# Fitting a nanobody to a protein tyrosine phosphatase

The surface this nanobody covers on its target, a protein tyrosine phosphatase, is built from helices. It runs along a helix near the C-terminus and spreads onto its neighbours, mixing nonpolar side chains with polar and charged ones.

Target sequence: MSHIHQQPEARGRTDAFGILVVCTGNICRSPLAERLLQAGLDEASPGAFEVSSAGTFAHSGNPAQPGSLTIAAQLGVGLEDFRARQLEEEHIARADLVLVLARSHRPEVLALSPSALKRTFTLREFARILDHMPLRLQREGTWPGLVAEAYRGRQHAAASVAEHDDVTDPYRLGPGAYDQMTQEMLPSLSTIIEAAVALRAK

Starting nanobody: EVQLVESGGGVVQPGGSLRLSCVASRIVFFLRTMAWYRQTPGNQRDWLATISPLGNTDYADSVKGRFTVSRDNAKNTVYLQMNSLRPEDTALYYCRDETKKYWGQGTLVTVSS

The two are predicted to dock like this:
């Protein structure tokens, strides 16, 4: 019997912490979140993080939408070279943390990779858990340890209203929807970047 | 720790102008909503202006048209340009990180003849 499948070594660094951001189309929300999070994490701890994104029903190959391109430019990050991609099991397998931008995306991730249950959160949920986590745990742990603690605390930090966990999809909805998207997204991204500053490379 | 340090206060004649600066010492500044407040003795701090990460601004009616808030993300700095100053603008001026609720130490503005 000849079995030639040998997993090649992953393209990312073995010590880089992988974050996968997921939305539906991968053209409005998750491209912006990916690039903003990567930029902030690179400033906090260069080389320690690899952020990527994908869509549960992606516009594969398409650039990010003009509203997200405008926001990225205003915030000083590049998004013009971004191309959407369909979420696949391999993307989830490579990620140490999966951040979905709506509660409805979570079952889509888990359908592709059930083993991701303990490392998959909505963006807003994860940020809320970090905000209530003792600062000592954030300063003295590792990122894999922080994710495990976040999972243990999930039920205690759960929002009672689903809308508190979702980032508005602005697709075809105009500038007001992009404003709401940023109001829901940016504070959560800031919380995650602050956790990286606190933890510092150990 | 996050620190917000205001500067640019001083004494100015009525009708004059001042530009206040607030420098933040943290790297996540570009994602923060920032605001300016002022306080006179015996009173609560009054909100004056807010600026979002994207540069959207909002103003209290009492200063609209006279004060302009702006930001420079490369310098981690938010500004308050105050024009047409009046004696009633005399106060201690604070910047605030509205996202995380951090306050600066304040800078004194005195408008008098």
């Amino acid at each position: 019997m000849s079995h030639i499948h040998q997993q090649p070594e992953a393209r990312g660094r073995t010590d880089a912490f992988g974050i996968l951001v997921v939305c539906t189309g991968n053209i409005c929300r998750s491209p912006l979140a990916e690039r903003l999070l990567q930029a902030g994490l690179d400033e906090a701890s260069p080389g320690a993080f690899e952020v990527s994104s994908a869509g549960t029903f992606a516009h594969s190959g398409n650039p990010a939408q003009p509203g997200s391109l405008t926001i990225a430019a205003q915030l000083g990050v590049g998004l013009e070279d971004f191309r959407a991609r369909q979420l696949e099991e391999e993307h989830i397998a490579r990620a140490d943390l999966v951040l979905v931008l709506a509660r409805s995306h979570r079952p889509e991730v888990l359908a592709l990779s059930p083993s991701a249950l303990k490392r998959t959160f909505t963006l807003r949920e994860f940020a809320r858990i970090l905000d209530h986590m003792p600062l000592r745990l954030q300063r003295e742990g590792t990122w894999p340890g922080l994710v495990a603690e976040a999972y243990r605390g999930r039920q205690h930090a759960a929002a009672s209203v689903a809308e508190h966990d979702d980032v508005t999809d602005p697709y075809r909805l105009g500038p007001g929807a992009y404003d709401q998207m940023t109001q829901e997204m940016l504070p959560s991204l800031s919380t995650i970047i602050e956790a990286a500053v606190a933890l510092r490379a150990k | 720790e996050v620190q917000l340090v205001e500067s640019g206060g001083g004494v100015v004649q009525p009708g004059g102008s001042l530009r206040l600066s607030c420098v933040a010492s943290r790297i996540v500044f570009f994602l923060r909503t920032m605001a300016w407040y002022r306080q006179t003795p015996g009173n609560q701090r009054d909100w004056l202006a807010t600026i979002s990460p994207l540069g959207n601004t909002d103003y209290a009616d009492s200063v609209k048209g006279r004060f302009t808030v702006s930001r420079d993300n490369a310098k981690n700095t938010v500004y308050l340009q105050m024009n047409s100053l009046r004696p009633e603008d005399t106060a201690l001026y604070y910047c605030r990180d509205e996202t995380k609720k951090y306050w600066g130490q304040g800078t004194l503005v005195t408008v008098s003849s």

Residues are numbered sequentially along each chain, not by an antibody scheme. All structures and outcomes here are computed predictions, plausible but untested by experiment.

## Round 1: p.Arg26Tyr

The p.Arg26Tyr variant shows far better predicted binding than the starting design. In CDR1, Arg26 only grazes the target's Val197, and the tyrosine just brushes Glu194. Nearby, the binder's Ile27 gains contact with target Ile193, and its Val28 with Ser190, so the ring may help by settling the loop. This becomes the current lead.

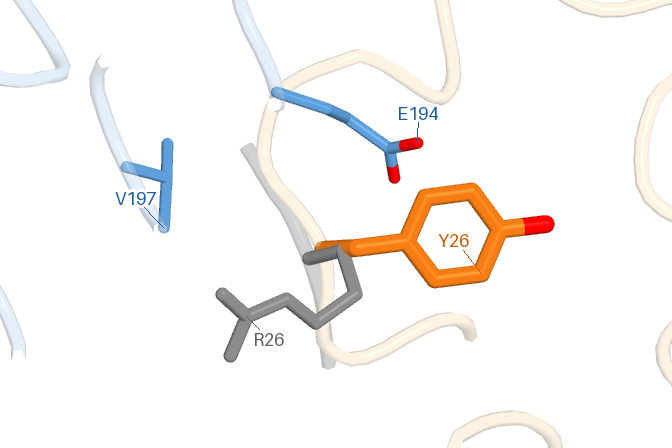
p.Arg26Tyr near Glu194 and Val197, with the old side chain gray, the new one orange and target residues blue. These views use one predicted model apiece and draw its polar contacts as dashes; the text goes by what most predictions agree on, which may be fewer bonds.

## Round 2: p.Thr33Ala

Here p.Thr33Ala keeps predicted binding about steady. Neither side chain at this CDR1 position makes lasting contact with the target, which probably explains the indifference. Thr33 stays.

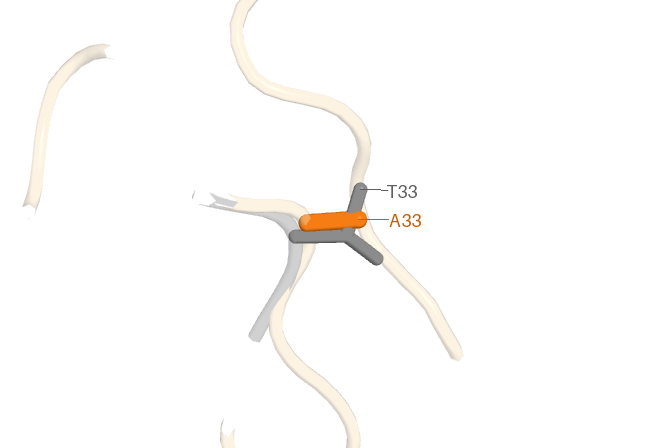
p.Thr33Ala, with no target residue close enough to draw.

## Round 3: p.Leu31Phe

With p.Leu31Phe, the binder's modelled affinity falls sharply. Leu31, in CDR1, nestles against the target's Leu186, Leu189 and Ser190. Phenylalanine gives up Leu186 and reaches Leu36 and Ile193, while neighbouring binder residues shift: Ile27 leaves target Ile193, and Val28 leaves Ser190 and Glu194. The ring suits the greasy surroundings chemically but seems too bulky, so leucine remains.

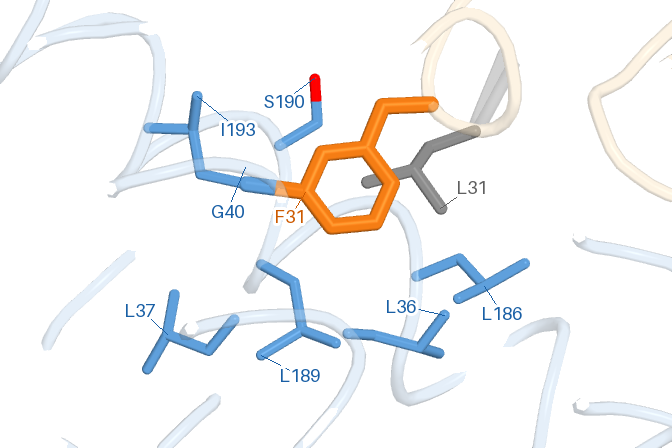
p.Leu31Phe among target residues including Leu36, Leu186, Leu189 and Ile193.

## Round 4: p.Pro53Trp

Engineered into the current lead, p.Pro53Trp is predicted to loosen binding greatly. Pro53, in CDR2, rests against the target's Leu186. The tryptophan variant has no reliable placement, so its contacts cannot be read. Crowding or a change in loop shape could be responsible, and proline is kept.

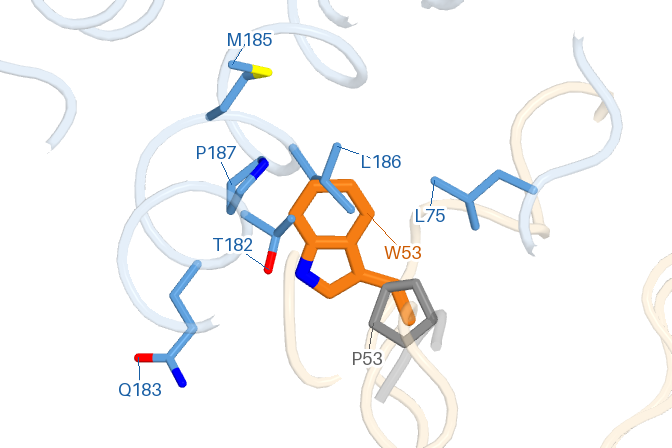
p.Pro53Trp laid onto the earlier design's pose, near target Leu75, Thr182 and Leu186.

## Round 5: p.Ile27Asn

For p.Ile27Asn, the prediction is a steep decline from the current lead. Ile27, in CDR1, lies against the target's Glu43, Ala44, Ile193 and Val197. Asparagine loses Ile193 and only skims the others. A polar amide is probably a poor partner for this largely nonpolar patch, and the substitution is dropped.

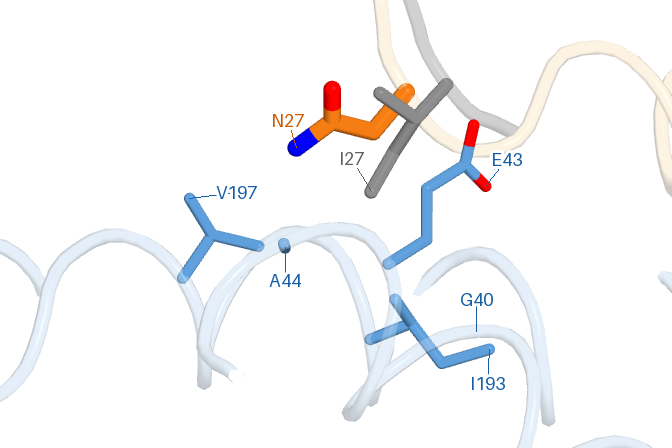
p.Ile27Asn beside target Glu43, Ala44, Ile193 and Val197.

## Round 6: p.Tyr26Asn

The computed verdict on p.Tyr26Asn is strongly destabilizing for binding. Light contact with the target's Glu194 gives way to equally light contact with Val197. The larger change is next door, where binder Ile27 comes away from Glu43, Ala44 and Ile193. This again suggests that the ring supports the loop, and Tyr26 stays.

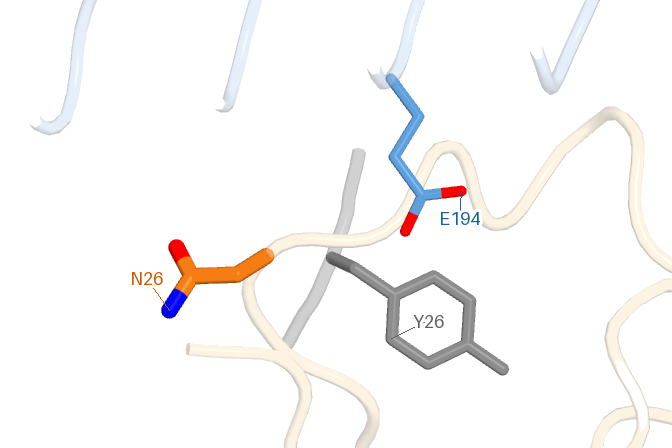
p.Tyr26Asn near the target's Glu194.

## Round 7: p.Lys100Arg

The p.Lys100Arg variant shows essentially unchanged predicted binding. Lys100, in CDR3, forms salt bridges with the target's Asp131 and Glu194. Arginine keeps both and adds a hydrogen bond to Thr191, while binder Arg32 loses its packing against Ser190. Either positive side chain appears to serve, and the lead retains lysine.

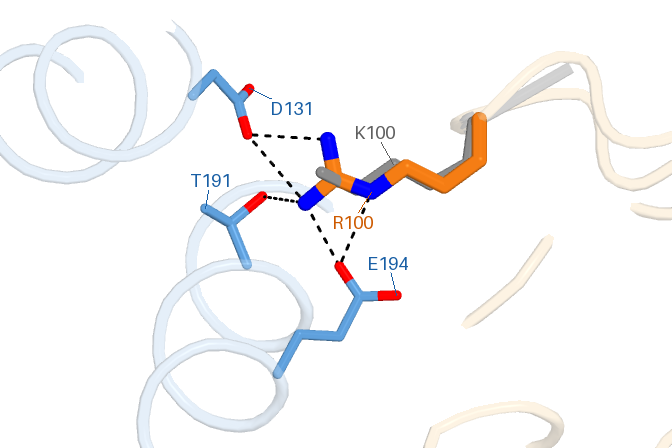
p.Lys100Arg with target Asp131, Thr191 and Glu194.

## Round 8: p.Lys100Asp

Here p.Lys100Asp lowers predicted binding drastically. Both salt bridges disappear, and the new carboxylate sits close to the like charge of the target's Glu194. Attraction has probably turned into repulsion, so Lys100 stays.

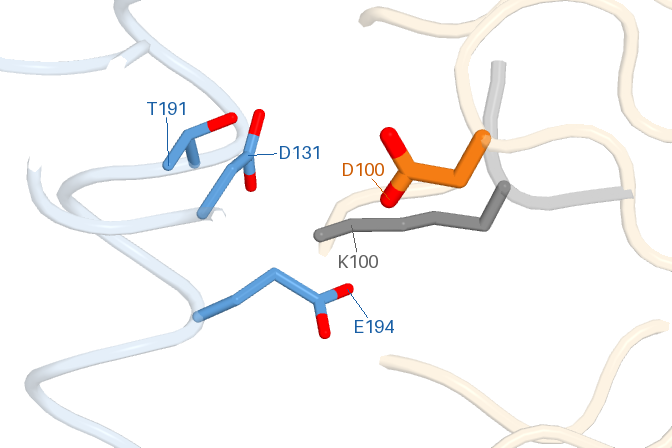
p.Lys100Asp with target Asp131, Thr191 and Glu194.

## Round 9: p.Val28Pro

With p.Val28Pro, the binder's modelled affinity climbs. Proline meets the same target residues as valine: Ser190, Ile193 and Glu194. Around it in CDR1, Tyr26 settles against target Val197, Phe30 meets Gly40, and Arg32 hydrogen-bonds to the backbone of Ser190, although Ile27 lets go of Glu43, Ala44 and Ile193. Proline restricts the backbone and may favor a loop shape that fits better overall. The current lead now carries Tyr26 and Pro28.

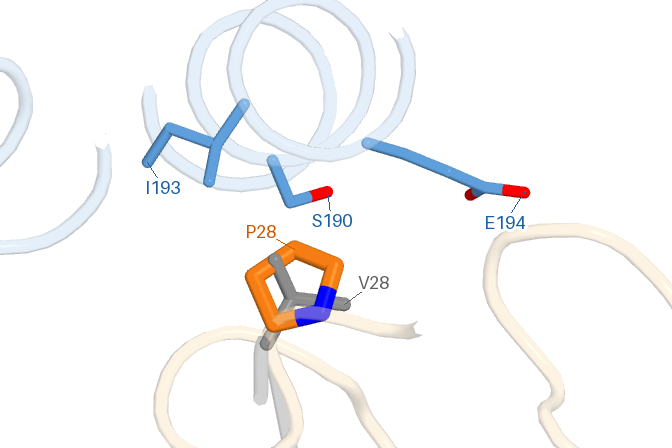
p.Val28Pro against target Ser190, Ile193 and Glu194.

## Round 10: p.Tyr102Leu

Introduced into the current lead, p.Tyr102Leu is expected to weaken binding severely. Tyr102, in CDR3, both leans on the target's Glu194 and hydrogen-bonds to it, whereas leucine finds no stable partner. CDR1 shifts too: Ile27 picks up target Glu43 and Val197, but Tyr26 leaves Val197, Pro28 leaves Glu194, and Arg32 loses its bond to the Ser190 backbone. The tyrosine may help position both loops, and it is kept.

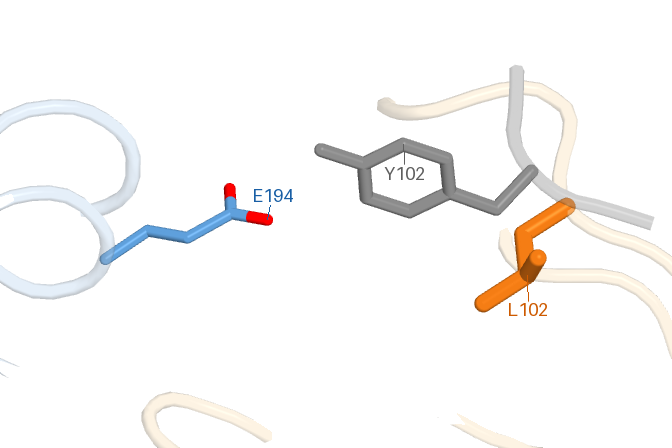
p.Tyr102Leu beside the target's Glu194.

## Round 11: p.Leu31Tyr

The prediction for p.Leu31Tyr is a large drop from the current lead. Leucine fits against the target's Leu186, Leu189 and Ser190, but the tyrosine variant cannot be placed with confidence. Together with the phenylalanine result, this suggests too little room for an aromatic ring. Leu31 stays.

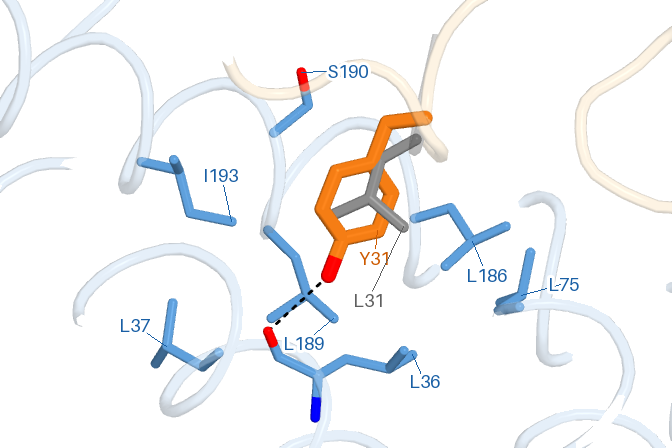
p.Leu31Tyr among target residues including Leu36, Leu186, Leu189 and Ile193.

## Round 12: p.Thr99Leu

The computed verdict on p.Thr99Leu is stabilizing for binding. Both side chains at this CDR3 position touch the target's Pro187, and with leucine the binder's Lys100 gains a hydrogen bond to Thr191. A larger, fully nonpolar side chain plausibly covers the proline ring better. Leu99 joins the current lead.

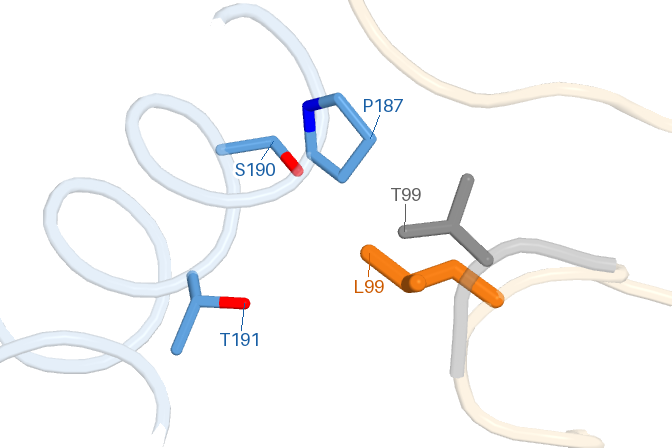
p.Thr99Leu near target Pro187, Ser190 and Thr191.

## Round 13: p.Phe30Ala

The p.Phe30Ala variant shows about the same predicted binding. Phe30, in CDR1, lies over the target's Gly40, while alanine merely grazes Leu75. Binder Leu54 gains target Thr182, and Leu31 loses Leu189. The ring seems to contribute little on balance, though the lead keeps it.

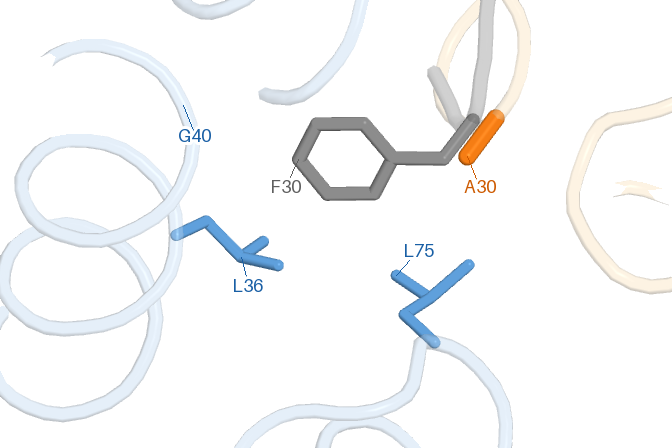
p.Phe30Ala near target Leu36, Gly40 and Leu75.

## Round 14: p.Tyr26Phe

Here p.Tyr26Phe holds predicted binding roughly level. Tyr26 now rests on the target's Val197 and Ala201. Phenylalanine keeps Val197 alone, and binder Leu54 gains target Thr182. The ring appears to matter more than its hydroxyl, and the lead is unchanged.

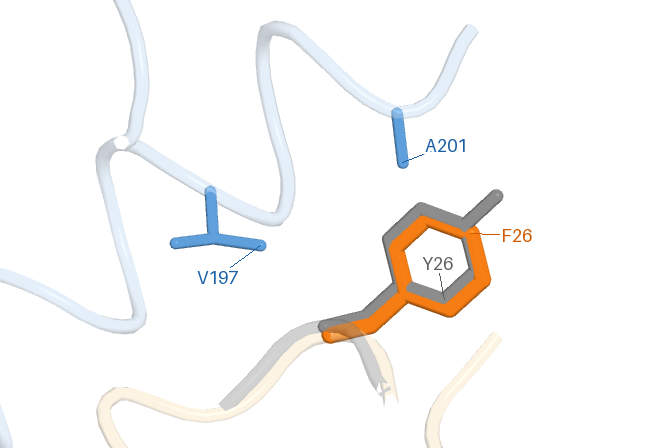
p.Tyr26Phe beside target Val197 and Ala201.

## Round 15: p.Tyr102Val

With p.Tyr102Val, the binder's modelled affinity drops steeply. Valine loses both of tyrosine's interactions with the target's Glu194. Binder Tyr26 again leaves Val197, and Arg32 loses its packing and backbone bond at Ser190. Lys100 bridges to Glu194 and Leu54 reaches Thr182, apparently without compensating. Like leucine, valine lacks tyrosine's reach and hydroxyl, and it is not adopted.

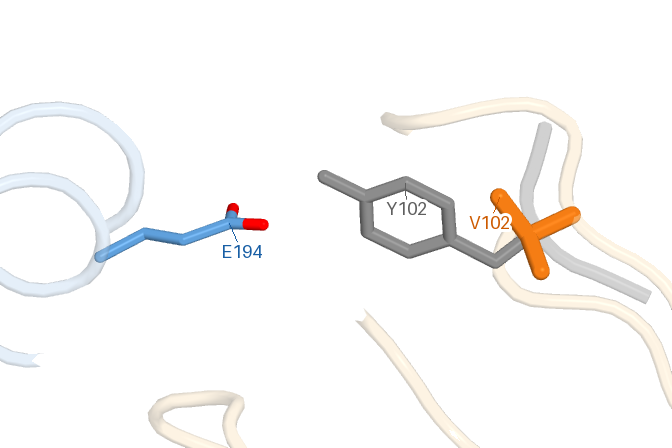
p.Tyr102Val beside the target's Glu194.

## The resulting design

The best design comes from round 12 and combines p.Arg26Tyr, p.Val28Pro and p.Thr99Leu. It is predicted to bind far better than the start, with a confidently modelled interface.

Final nanobody: EVQLVESGGGVVQPGGSLRLSCVASYIPFFLRTMAWYRQTPGNQRDWLATISPLGNTDYADSVKGRFTVSRDNAKNTVYLQMNSLRPEDTALYYCRDELKKYWGQGTLVTVSS

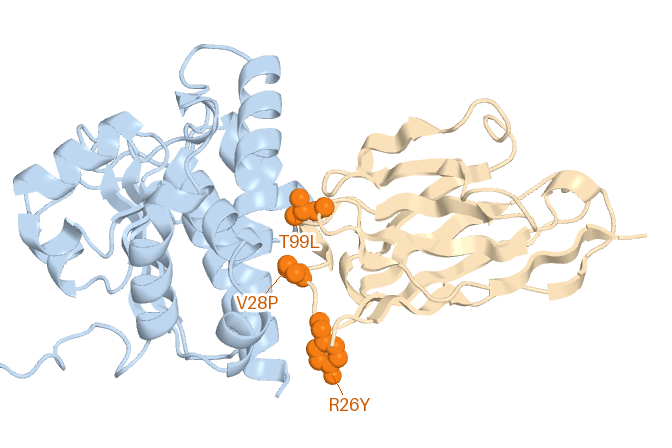
The final complex, with the target pale blue, the binder pale orange and side chains that differ from the start as orange spheres.

## What this target wants

The predictions favor closely fitted nonpolar side chains along the target's C-terminal helix: binder Leu31 against Leu186 and Leu189, Pro53 against Leu186, Leu99 against Pro187, and Pro28 against Ile193. Position 26 does well with either aromatic ring tried, lying over target Val197.

For the polar surface, they favor a positive charge at binder position 100, facing target Asp131, and tyrosine at 102, bonded to Glu194. Binder Arg32 also pairs with Glu194, though it is never substituted here. Positions 30 and 33 tolerate alanine.

The predictions argue against aromatic rings at 31, tryptophan at 53, a negative charge at 100, leucine or valine at 102, and asparagine at 26 or 27, although 27 is only tested before Pro28 shifts its contacts.